# Pairing a minibinder with a strand edge of NADH-quinone oxidoreductase

An exposed β-strand edge offers backbone hydrogen bonds to a partner, but only if the partner's side chains also fit the surrounding surface. At this site on an NADH-quinone oxidoreductase from an unclassified Candidatus Omnitrophota organism, that surface mixed nonpolar patches with charged groups, spread over a helix and several loops. All structures and binding outcomes described here were computational estimates, and none was measured.

Target sequence: MRTNEIFMAIKTDFPEARQEEETGAVIIPKESLLKITQYLKNHRLAFDNLHCITAIDRAERVELAYTLYSISEHHGITLKIYLTAGEENVASLAELWKSANWLEREVYDLFGVIFLNHPDLRRILNPYDWKGHPLRKSYSHPEVSIKPRL

Starting 78-residue minibinder: SSDEERLRIDFDISVKEDEDGEYILIIDSEMFLEEDDSEEPLSRLKILVVFKSEKSAERLKEYVERLYENANKRYLRQ

Predicted structure:
Amino acid sequence: MRTNEIFMAIKTDFPEARQEEETGAVIIPKESLLKITQYLKNHRLAFDNLHCITAIDRAERVELAYTLYSISEHHGITLKIYLTAGEENVASLAELWKSANWLEREVYDLFGVIFLNHPDLRRILNPYDWKGHPLRKSYSHPEVSIKPRL
Amino acid sequence: SSDEERLRIDFDISVKEDEDGEYILIIDSEMFLEEDDSEEPLSRLKILVVFKSEKSAERLKEYVERLYENANKRYLRQ
Repeated sequence: MRTNEIFMAIKTDFPEARQEEETGAVIIPKESLLKITQYLKNHRLAFDNLHCITAIDRAERVELAYTLYSISEHHGITLKIYLTAGEENVASLAELWKSANWLEREVYDLFGVIFLNHPDLRRILNPYDWKGHPLRKSYSHPEVSIKPRL
Repeated sequence: SSDEERLRIDFDISVKEDEDGEYILIIDSEMFLEEDDSEEPLSRLKILVVFKSEKSAERLKEYVERLYENANKRYLRQ
């Protein structure tokens, strides 16, 4: 299926979905992420692969883009969510795709995004007891760092 | 961490200037389990951080390179 046909299938059951014109990414509220991804994995569209997460820090928000793939149907879609300052959390997808387990730990470690119900959300790059998230705009580098608010 | 978490992290980190004159730090990483002979990574992550200053982007690039290098040393144990 083409990207616009996949969007229309999503839009039919999730009218809150919007399509970004330049990229074809499907923009959804973060609260819909788990339901939409469960729908896509278990639906005829057969999205069985989380290929990539893209994380973007835009100062007042974090953008997460989930690139999903169907190996059997040979199609893909990108879902995009926005996380506003003070509410940088979203449901974990680790129960759906094994790759999400490590990806979400990497994003947590670097950005401080909390993945709700992740089975083992802990740092994977920084040392275990490290304070702060180096890719956030509010982060001070180690020798002069201001402690992170989390 | 568990000895069973023998990760190898392949990464590529760059800074580029966009059309608006801002600087984008780009991190591409792929994770593998060292005991798994699969050519497919466990996961792929792309990170984009936007800066107004090239110097700030390059400083963070050097820091993140060291961070990934040190993490690999801990996980590979070789």

In the starting model, the binder's third strand paired with target Ile53, Ala55 and Asp57, while its second helix lay against the target loops bearing Leu125 and Leu135. Each variant was made from, and compared with, the parent sequence, meaning the most favorable design up to that point. All swaps were in the binder.

## 1. p.Leu45Trp and p.Val50Asp

Both swaps fell in the third strand, where Leu45 nestled among target Ile53, Leu103, Glu106 and Val107, and the Val50 backbone hydrogen-bonded to target Lys137. Predicted affinity fell sharply. The variant could not be placed reliably on the target. An indole may have been too large for the leucine's niche, although the new aspartate could also have contributed.

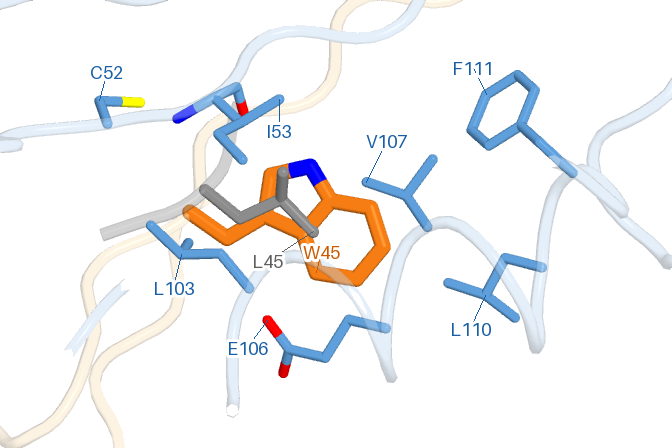
The p.Leu45Trp swap near target Ile53, Leu103, Glu106 and Val107, with the old side chain gray, the new one orange and target residues blue. Throughout, dashed lines are the polar contacts of just the one model drawn; the text goes by what most predictions agree on, which may be fewer bonds.

## 2. p.Val64Tyr

Val64, in the second helix, only grazed target Leu135. With tyrosine there, predicted affinity dropped steeply. The ring reached target Pro134 and Leu135, and new contacts formed elsewhere, but binder Leu60 lost target Leu135 and binder Tyr68 no longer rested against target Glu106. The added bulk probably shifted the helix from its seat.

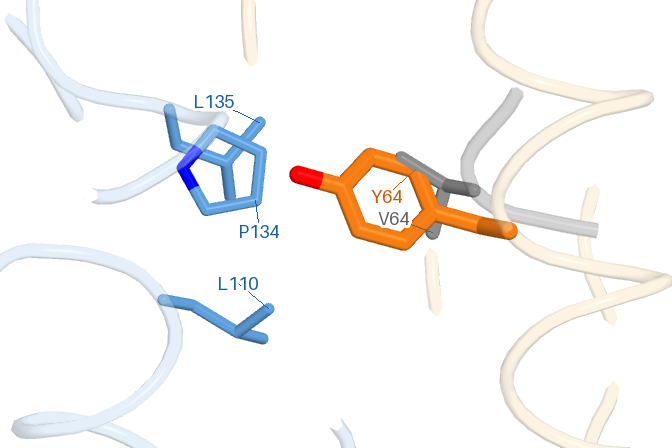
The p.Val64Tyr swap beside target Leu110, Pro134 and Leu135.

## 3. p.Leu45Phe and p.Tyr68Trp

Leu45 sat between the target's strand and helix, while Tyr68, in the binder's second helix, hydrogen-bonded to target Glu106 and leaned on target Leu125. The result was a large fall in predicted affinity, and no trustworthy complex emerged. Both side chains had grown and the tyrosine hydroxyl was gone, so crowding, a lost hydrogen bond or both could have been responsible.

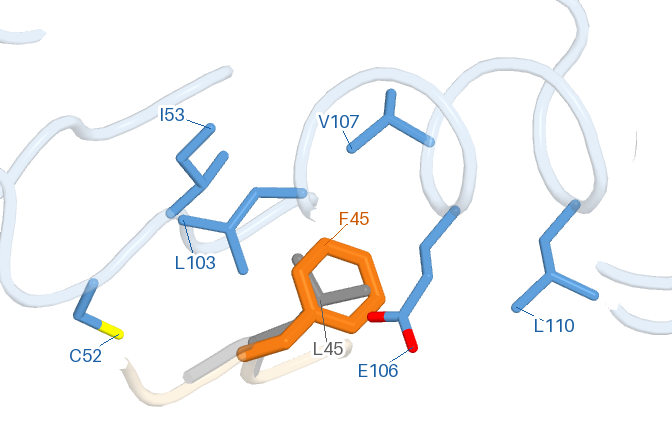
The p.Leu45Phe swap among target Ile53, Leu103, Glu106 and Val107.

## 4. p.Lys46His and p.Val64Trp

Lys46, in the third strand, paired through its backbone with target Ile53 and Ala55 and lay against target Thr54; Val64 brushed target Leu135. Predicted affinity fell a long way. His46 kept the lysine's contacts and Trp64 met target Leu110 and Leu135, but binder Leu45 and Tyr68 lost packing against the target helix. The resemblance to variant 2 suggested that bulk at position 64 was the problem.

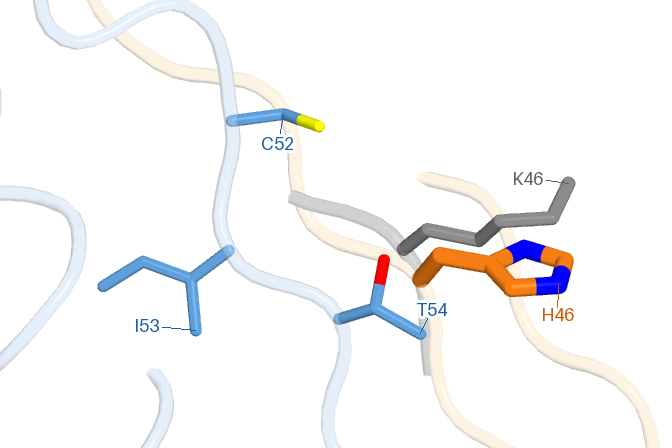
The p.Lys46His swap next to target Cys52, Ile53 and Thr54.

## 5. p.Leu67Thr

Leu67, in the second helix, rested against target Leu125 and Asn126. Predicted affinity held steady. Threonine retained both neighbors and hydrogen-bonded to Asn126, while binder Tyr63 reached target Trp130 and Tyr139. The polar gains may simply have offset the smaller nonpolar surface. The parent sequence kept leucine.

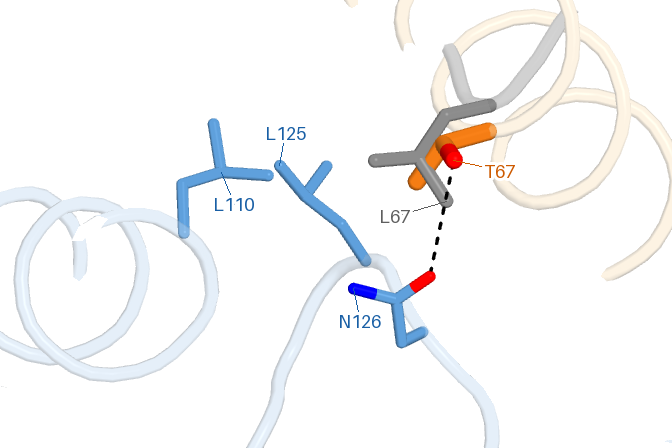
The p.Leu67Thr swap facing target Leu125 and Asn126.

## 6. p.Ile47Val and p.Leu48Glu

In the third strand, Ile47 touched target Phe111 and Leu135, while Leu48 lay against target Ile56 and paired with the backbone of target Ala55 and Asp57. There was no appreciable change in predicted affinity, and neither swap was kept. Val47 reached only Phe111, and Glu48 preserved the leucine's contacts. Backbone pairing needs no particular side chain, which may explain why a charge was tolerated.

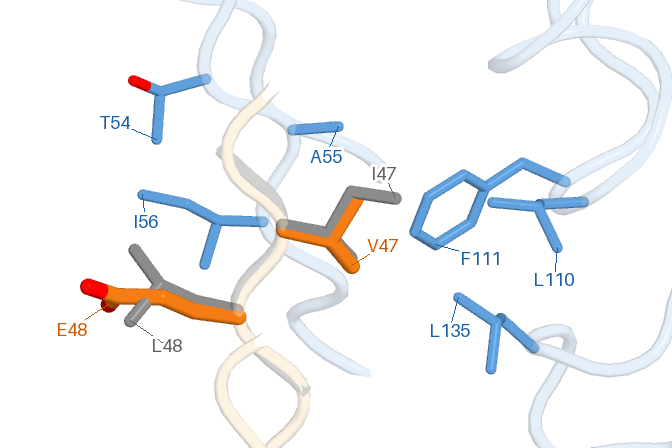
The p.Leu48Glu and p.Ile47Val swaps near target Ala55, Ile56, Phe111 and Leu135.

## 7. p.Glu5Asp and p.Leu67Asn

Glu5, in the first helix, had no lasting contact with the target, whereas Leu67 covered target Leu125 and Asn126. Predicted affinity fell. Asp5 also stayed clear, and Asn67 hydrogen-bonded to Asn126 but gave up the packing that threonine had retained. That loss was a plausible cause, though aspartate's weaker preference for helices may also have mattered.

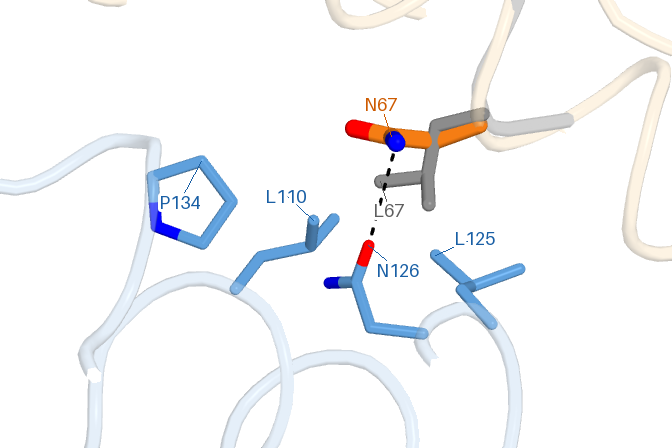
The p.Leu67Asn swap close to target Leu125, Asn126 and Pro134.

## 8. p.Val50Leu

Val50 engaged target Lys137 through a backbone hydrogen bond. Lengthening the side chain left predicted affinity about where it was. Leucine kept the bond and added a contact with target Leu150, apparently too peripheral to matter. The swap was not carried forward.

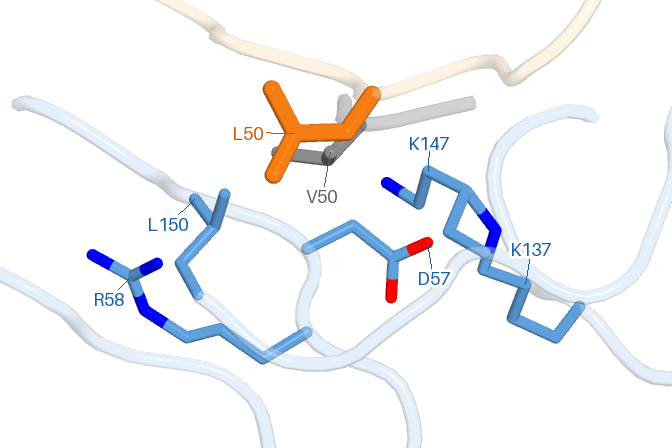
The p.Val50Leu swap with target Asp57, Arg58, Lys137 and Leu150.

## 9. p.Leu45Gln

Leu45 occupied the largely nonpolar niche formed by target Ile53, Leu103, Glu106 and Val107. Predicted affinity was essentially unchanged. Glutamine stayed against Leu103 and Glu106 and hydrogen-bonded to the Leu103 backbone, although binder Arg44 and Lys46 lost their pairing with target Ile53. Since this polar side chain was tolerated, size may have mattered more here than hydrophobicity. Leucine stayed.

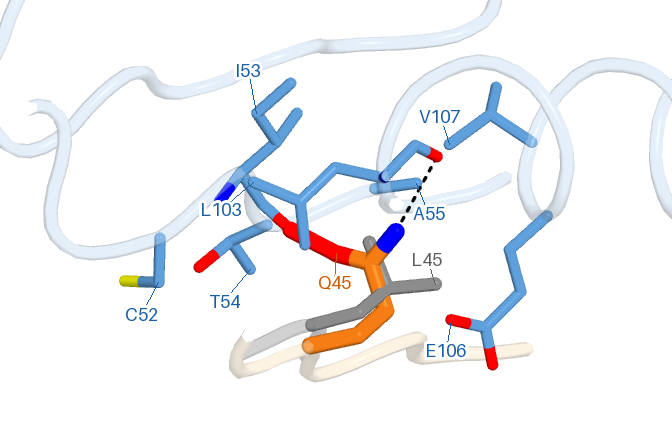
The p.Leu45Gln swap amid target Ile53, Leu103, Glu106 and Val107.

## 10. p.Leu67Ser and p.Arg74Tyr

Along the second helix, Leu67 contacted target Leu125 and Asn126, and Arg74 hydrogen-bonded to the backbone of target Leu125. The pair lowered predicted affinity. Ser67 only hydrogen-bonded to Asn126, Tyr74 made no persistent contact, and binder Tyr75 lost its bond to the target Ile124 backbone. The helix seemed to have loosened its hold on this loop, through either swap or both.

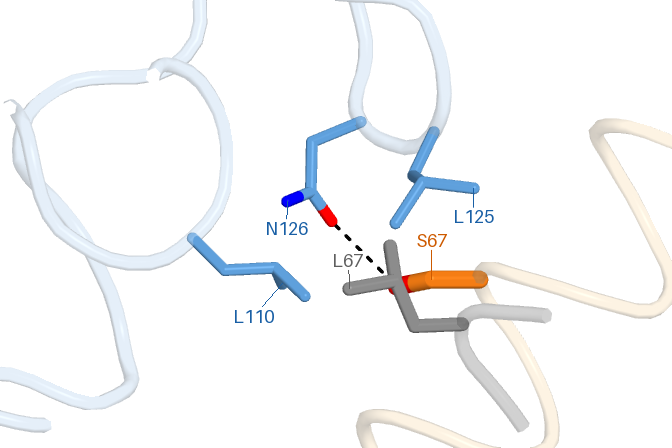
The p.Leu67Ser swap opposite target Leu125 and Asn126.

## 11. p.Asp3Glu and p.Ile47Val

Asp3, in the first helix, did not consistently reach the target; Ile47 touched target Phe111 and Leu135. Predicted affinity rose, and this variant became the parent sequence. Glu3 formed a salt bridge with target Lys98, and both it and binder Glu4 settled against target Trp102. Val47 again touched only Phe111. Glutamate's extra methylene offered a likely explanation, although neither swap was tested alone.

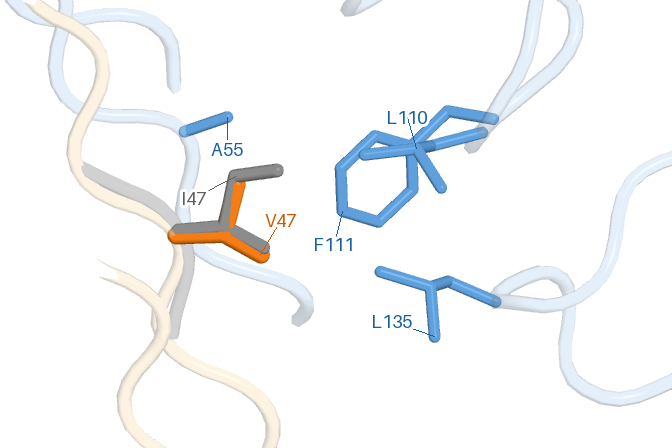
The p.Ile47Val swap beside target Leu110, Phe111 and Leu135.

## 12. p.Pro41Tyr

Pro41, early in the third strand, had no regular partner on the target. Tyrosine raised predicted affinity and was carried forward. It made only glancing contact with target His51, which binder Arg44 stopped touching, so the contacts did not explain the gain. Replacing proline, which lacks a backbone NH, may have helped the strand itself.

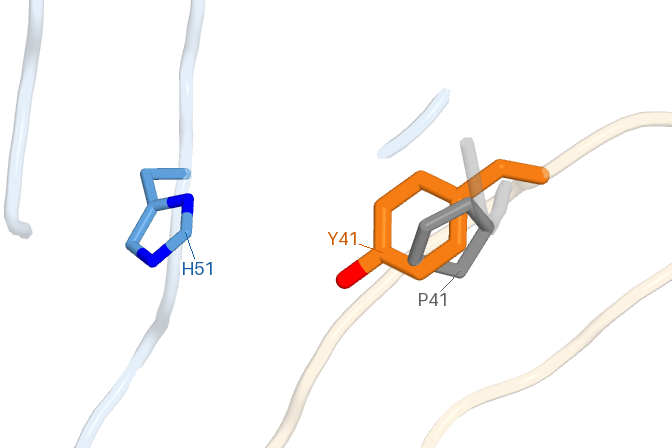
The p.Pro41Tyr swap near target His51.

## 13. p.Ser1Asp and p.Glu4Leu

Ser1, at the binder's N-terminus, skimmed target Arg122, while Glu4 lay against target Trp102 and formed salt bridges with target Arg105 and Arg122. Predicted affinity declined. Leu4 kept only the tryptophan contact. Asp1 took over the arginines but came close to target Asp120. A carboxylate on a mobile terminus, beside a like charge, may have been a poor substitute.

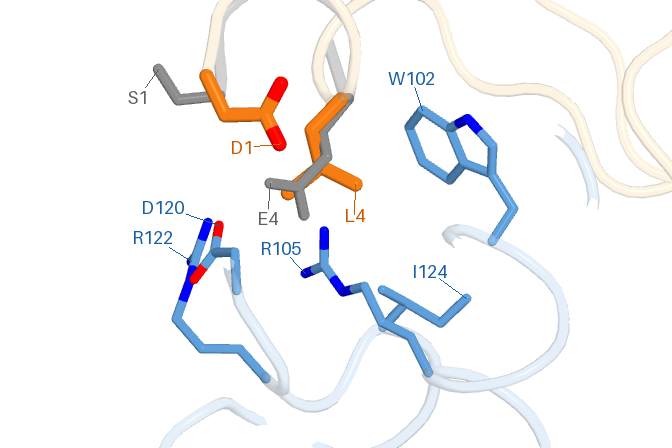
The p.Glu4Leu and p.Ser1Asp swaps with target Trp102, Arg105, Asp120 and Arg122.

## 14. p.Arg44Ile and p.Val49Asn

In the third strand, Arg44 touched target Cys52 and paired with the target Ile53 backbone, while Val49 lay against target Asp57. Together the swaps reduced predicted affinity. Ile44 kept the arginine's contacts and added target His51; Asn49 hydrogen-bonded to the target Leu135 backbone. However, binder Leu48 lost its pairing with target Asp57, and binder Leu45 left target Val107. Asparagine, a weaker strand former than valine, may have frayed the sheet, but its effect was not isolated.

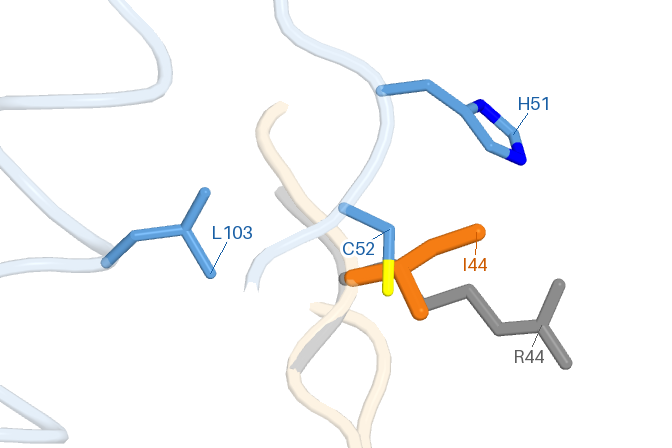
The p.Arg44Ile swap alongside target His51, Cys52 and Leu103.

## 15. p.Leu67Thr

Leu67 still lay against target Leu125 and Asn126 in the updated parent sequence. Predicted affinity hardly moved, and leucine was retained. This time threonine touched Leu125 without hydrogen-bonding to Asn126. Across the variants at this position, keeping contact with Leu125 seemed more important than making that bond.

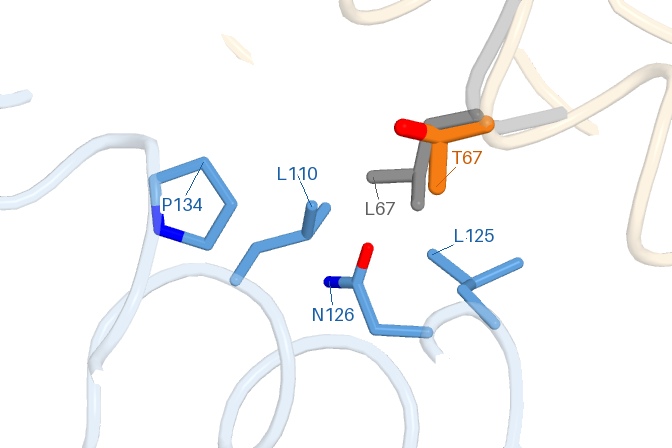
The p.Leu67Thr swap by target Leu125, Asn126 and Pro134.

## 16. p.Val50Tyr and p.Phe51Tyr

At the far end of the third strand, the Val50 backbone bonded to target Lys137, and Phe51 made no sustained contact. Predicted affinity rose, and both swaps entered the parent sequence. Tyr50 kept the bond, lay against target Arg58 and paired with the target Asp57 backbone; Tyr51 rested against Lys137. Binder Glu22 also gained a salt bridge to Arg58. Longer strand pairing and rings against long basic side chains probably helped, though the credit could not be divided.

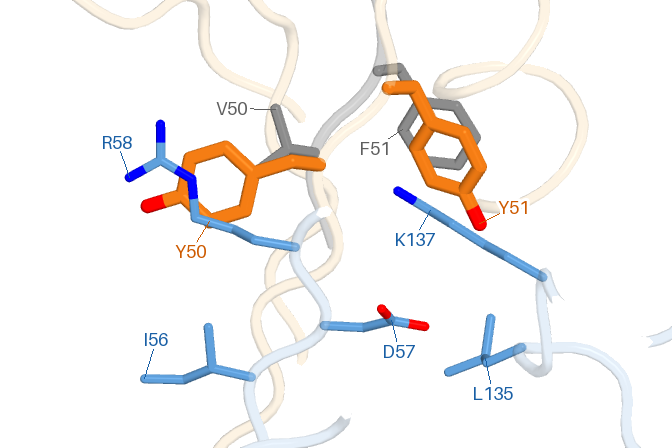
The p.Val50Tyr and p.Phe51Tyr swaps near target Asp57, Arg58 and Lys137.

## 17. p.Val47Phe

Val47, midway along the paired strand, touched target Phe111. Phenylalanine brought a steep fall in predicted affinity. The ring contacted target Ala55, Glu106, Val107, Leu110, Phe111 and Leu135, yet binder Lys46 and Val49 lost packing against the target strand, and the bridge from binder Glu22 to target Arg58 disappeared. A space that accepted valine or isoleucine was probably overfilled.

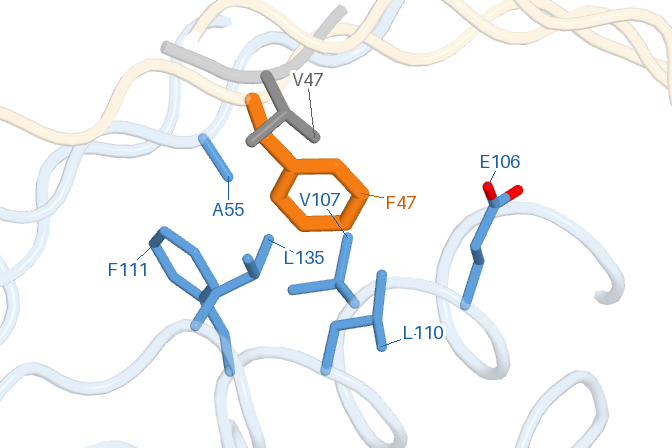
The p.Val47Phe swap surrounded by target Ala55, Val107, Leu110, Phe111 and Leu135.

## 18. p.Arg44His and p.Arg59Lys

Arg44 touched target Cys52 and paired with target Ile53, while Arg59, in the second helix, lightly brushed target Ile146. Predicted affinity stayed level, and neither swap was adopted. His44 reproduced the arginine's contacts, and Lys59 grazed target Val144. The bridge from binder Glu22 to target Arg58 vanished without evident cost, suggesting that it contributed little.

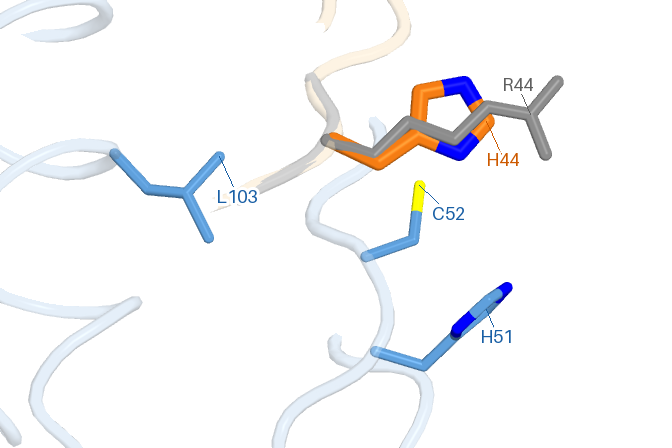
The p.Arg44His swap next to target His51, Cys52 and Leu103.

## 19. p.Glu4Leu

Glu4 lay against target Trp102 and formed salt bridges with target Arg105 and Arg122. On its own, the swap lowered predicted affinity. Leucine kept Trp102 and added target Ile124, but could not pair with the arginines. As in variant 13, nonpolar contact apparently failed to replace a well-placed negative charge.

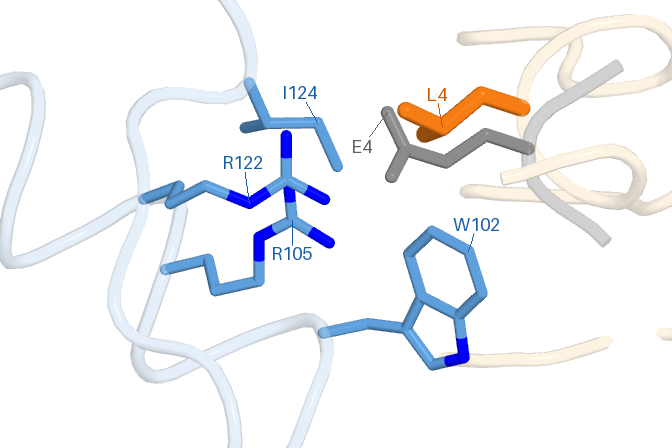
The p.Glu4Leu swap with target Trp102, Arg105, Arg122 and Ile124.

## The resulting design

Variant 16 was the best overall, carrying p.Asp3Glu, p.Pro41Tyr, p.Ile47Val, p.Val50Tyr and p.Phe51Tyr. Its predicted affinity was far above that of the starting design, and its interface was modelled with confidence.

Final sequence: SSEEERLRIDFDISVKEDEDGEYILIIDSEMFLEEDDSEEYLSRLKVLVYYKSEKSAERLKEYVERLYENANKRYLRQ

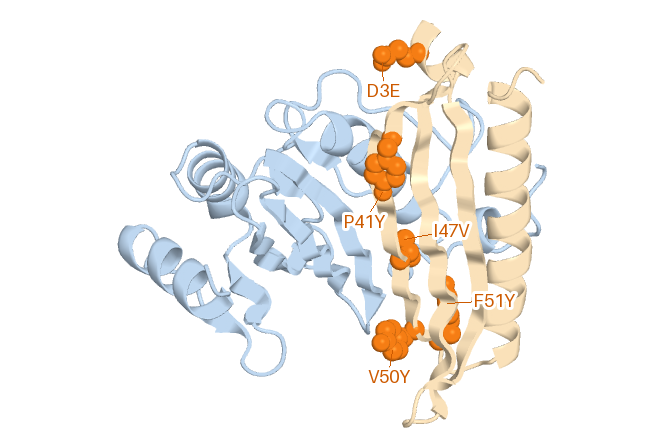
The whole final complex, with the target pale blue, the binder pale orange and side chains that differ from the start shown as orange spheres.

## What this target wants from a binder

The predictions favored an unbroken strand, binder positions 44 to 50, paired with target Ile53, Ala55 and Asp57. Its inward-facing side chains did best at modest size: leucine or glutamine at 45, and valine or isoleucine at 47. Positions 44 and 48 appeared more permissive. Tyrosine was preferred to proline at 41, and tyrosines at 50 and 51 were favored as a pair, beside target Arg58 and Lys137.

On the first helix, the models favored glutamate at 4, facing target Arg105 and Arg122, and probably at 3, facing target Lys98. On the second, they favored a small residue at 64 and leucine or threonine at 67, against target Leu125. Variants that replaced binder Tyr68 or Arg74, which hydrogen-bonded to target Glu106 and Leu125 respectively, fared worse, though each carried another swap.

The predictions argued against aromatic rings at 47 and 64, and probably at 45, and against trading the charge at 4 for leucine. Extra contacts were a poor guide when the side chain making them appeared to displace its neighbors from the target.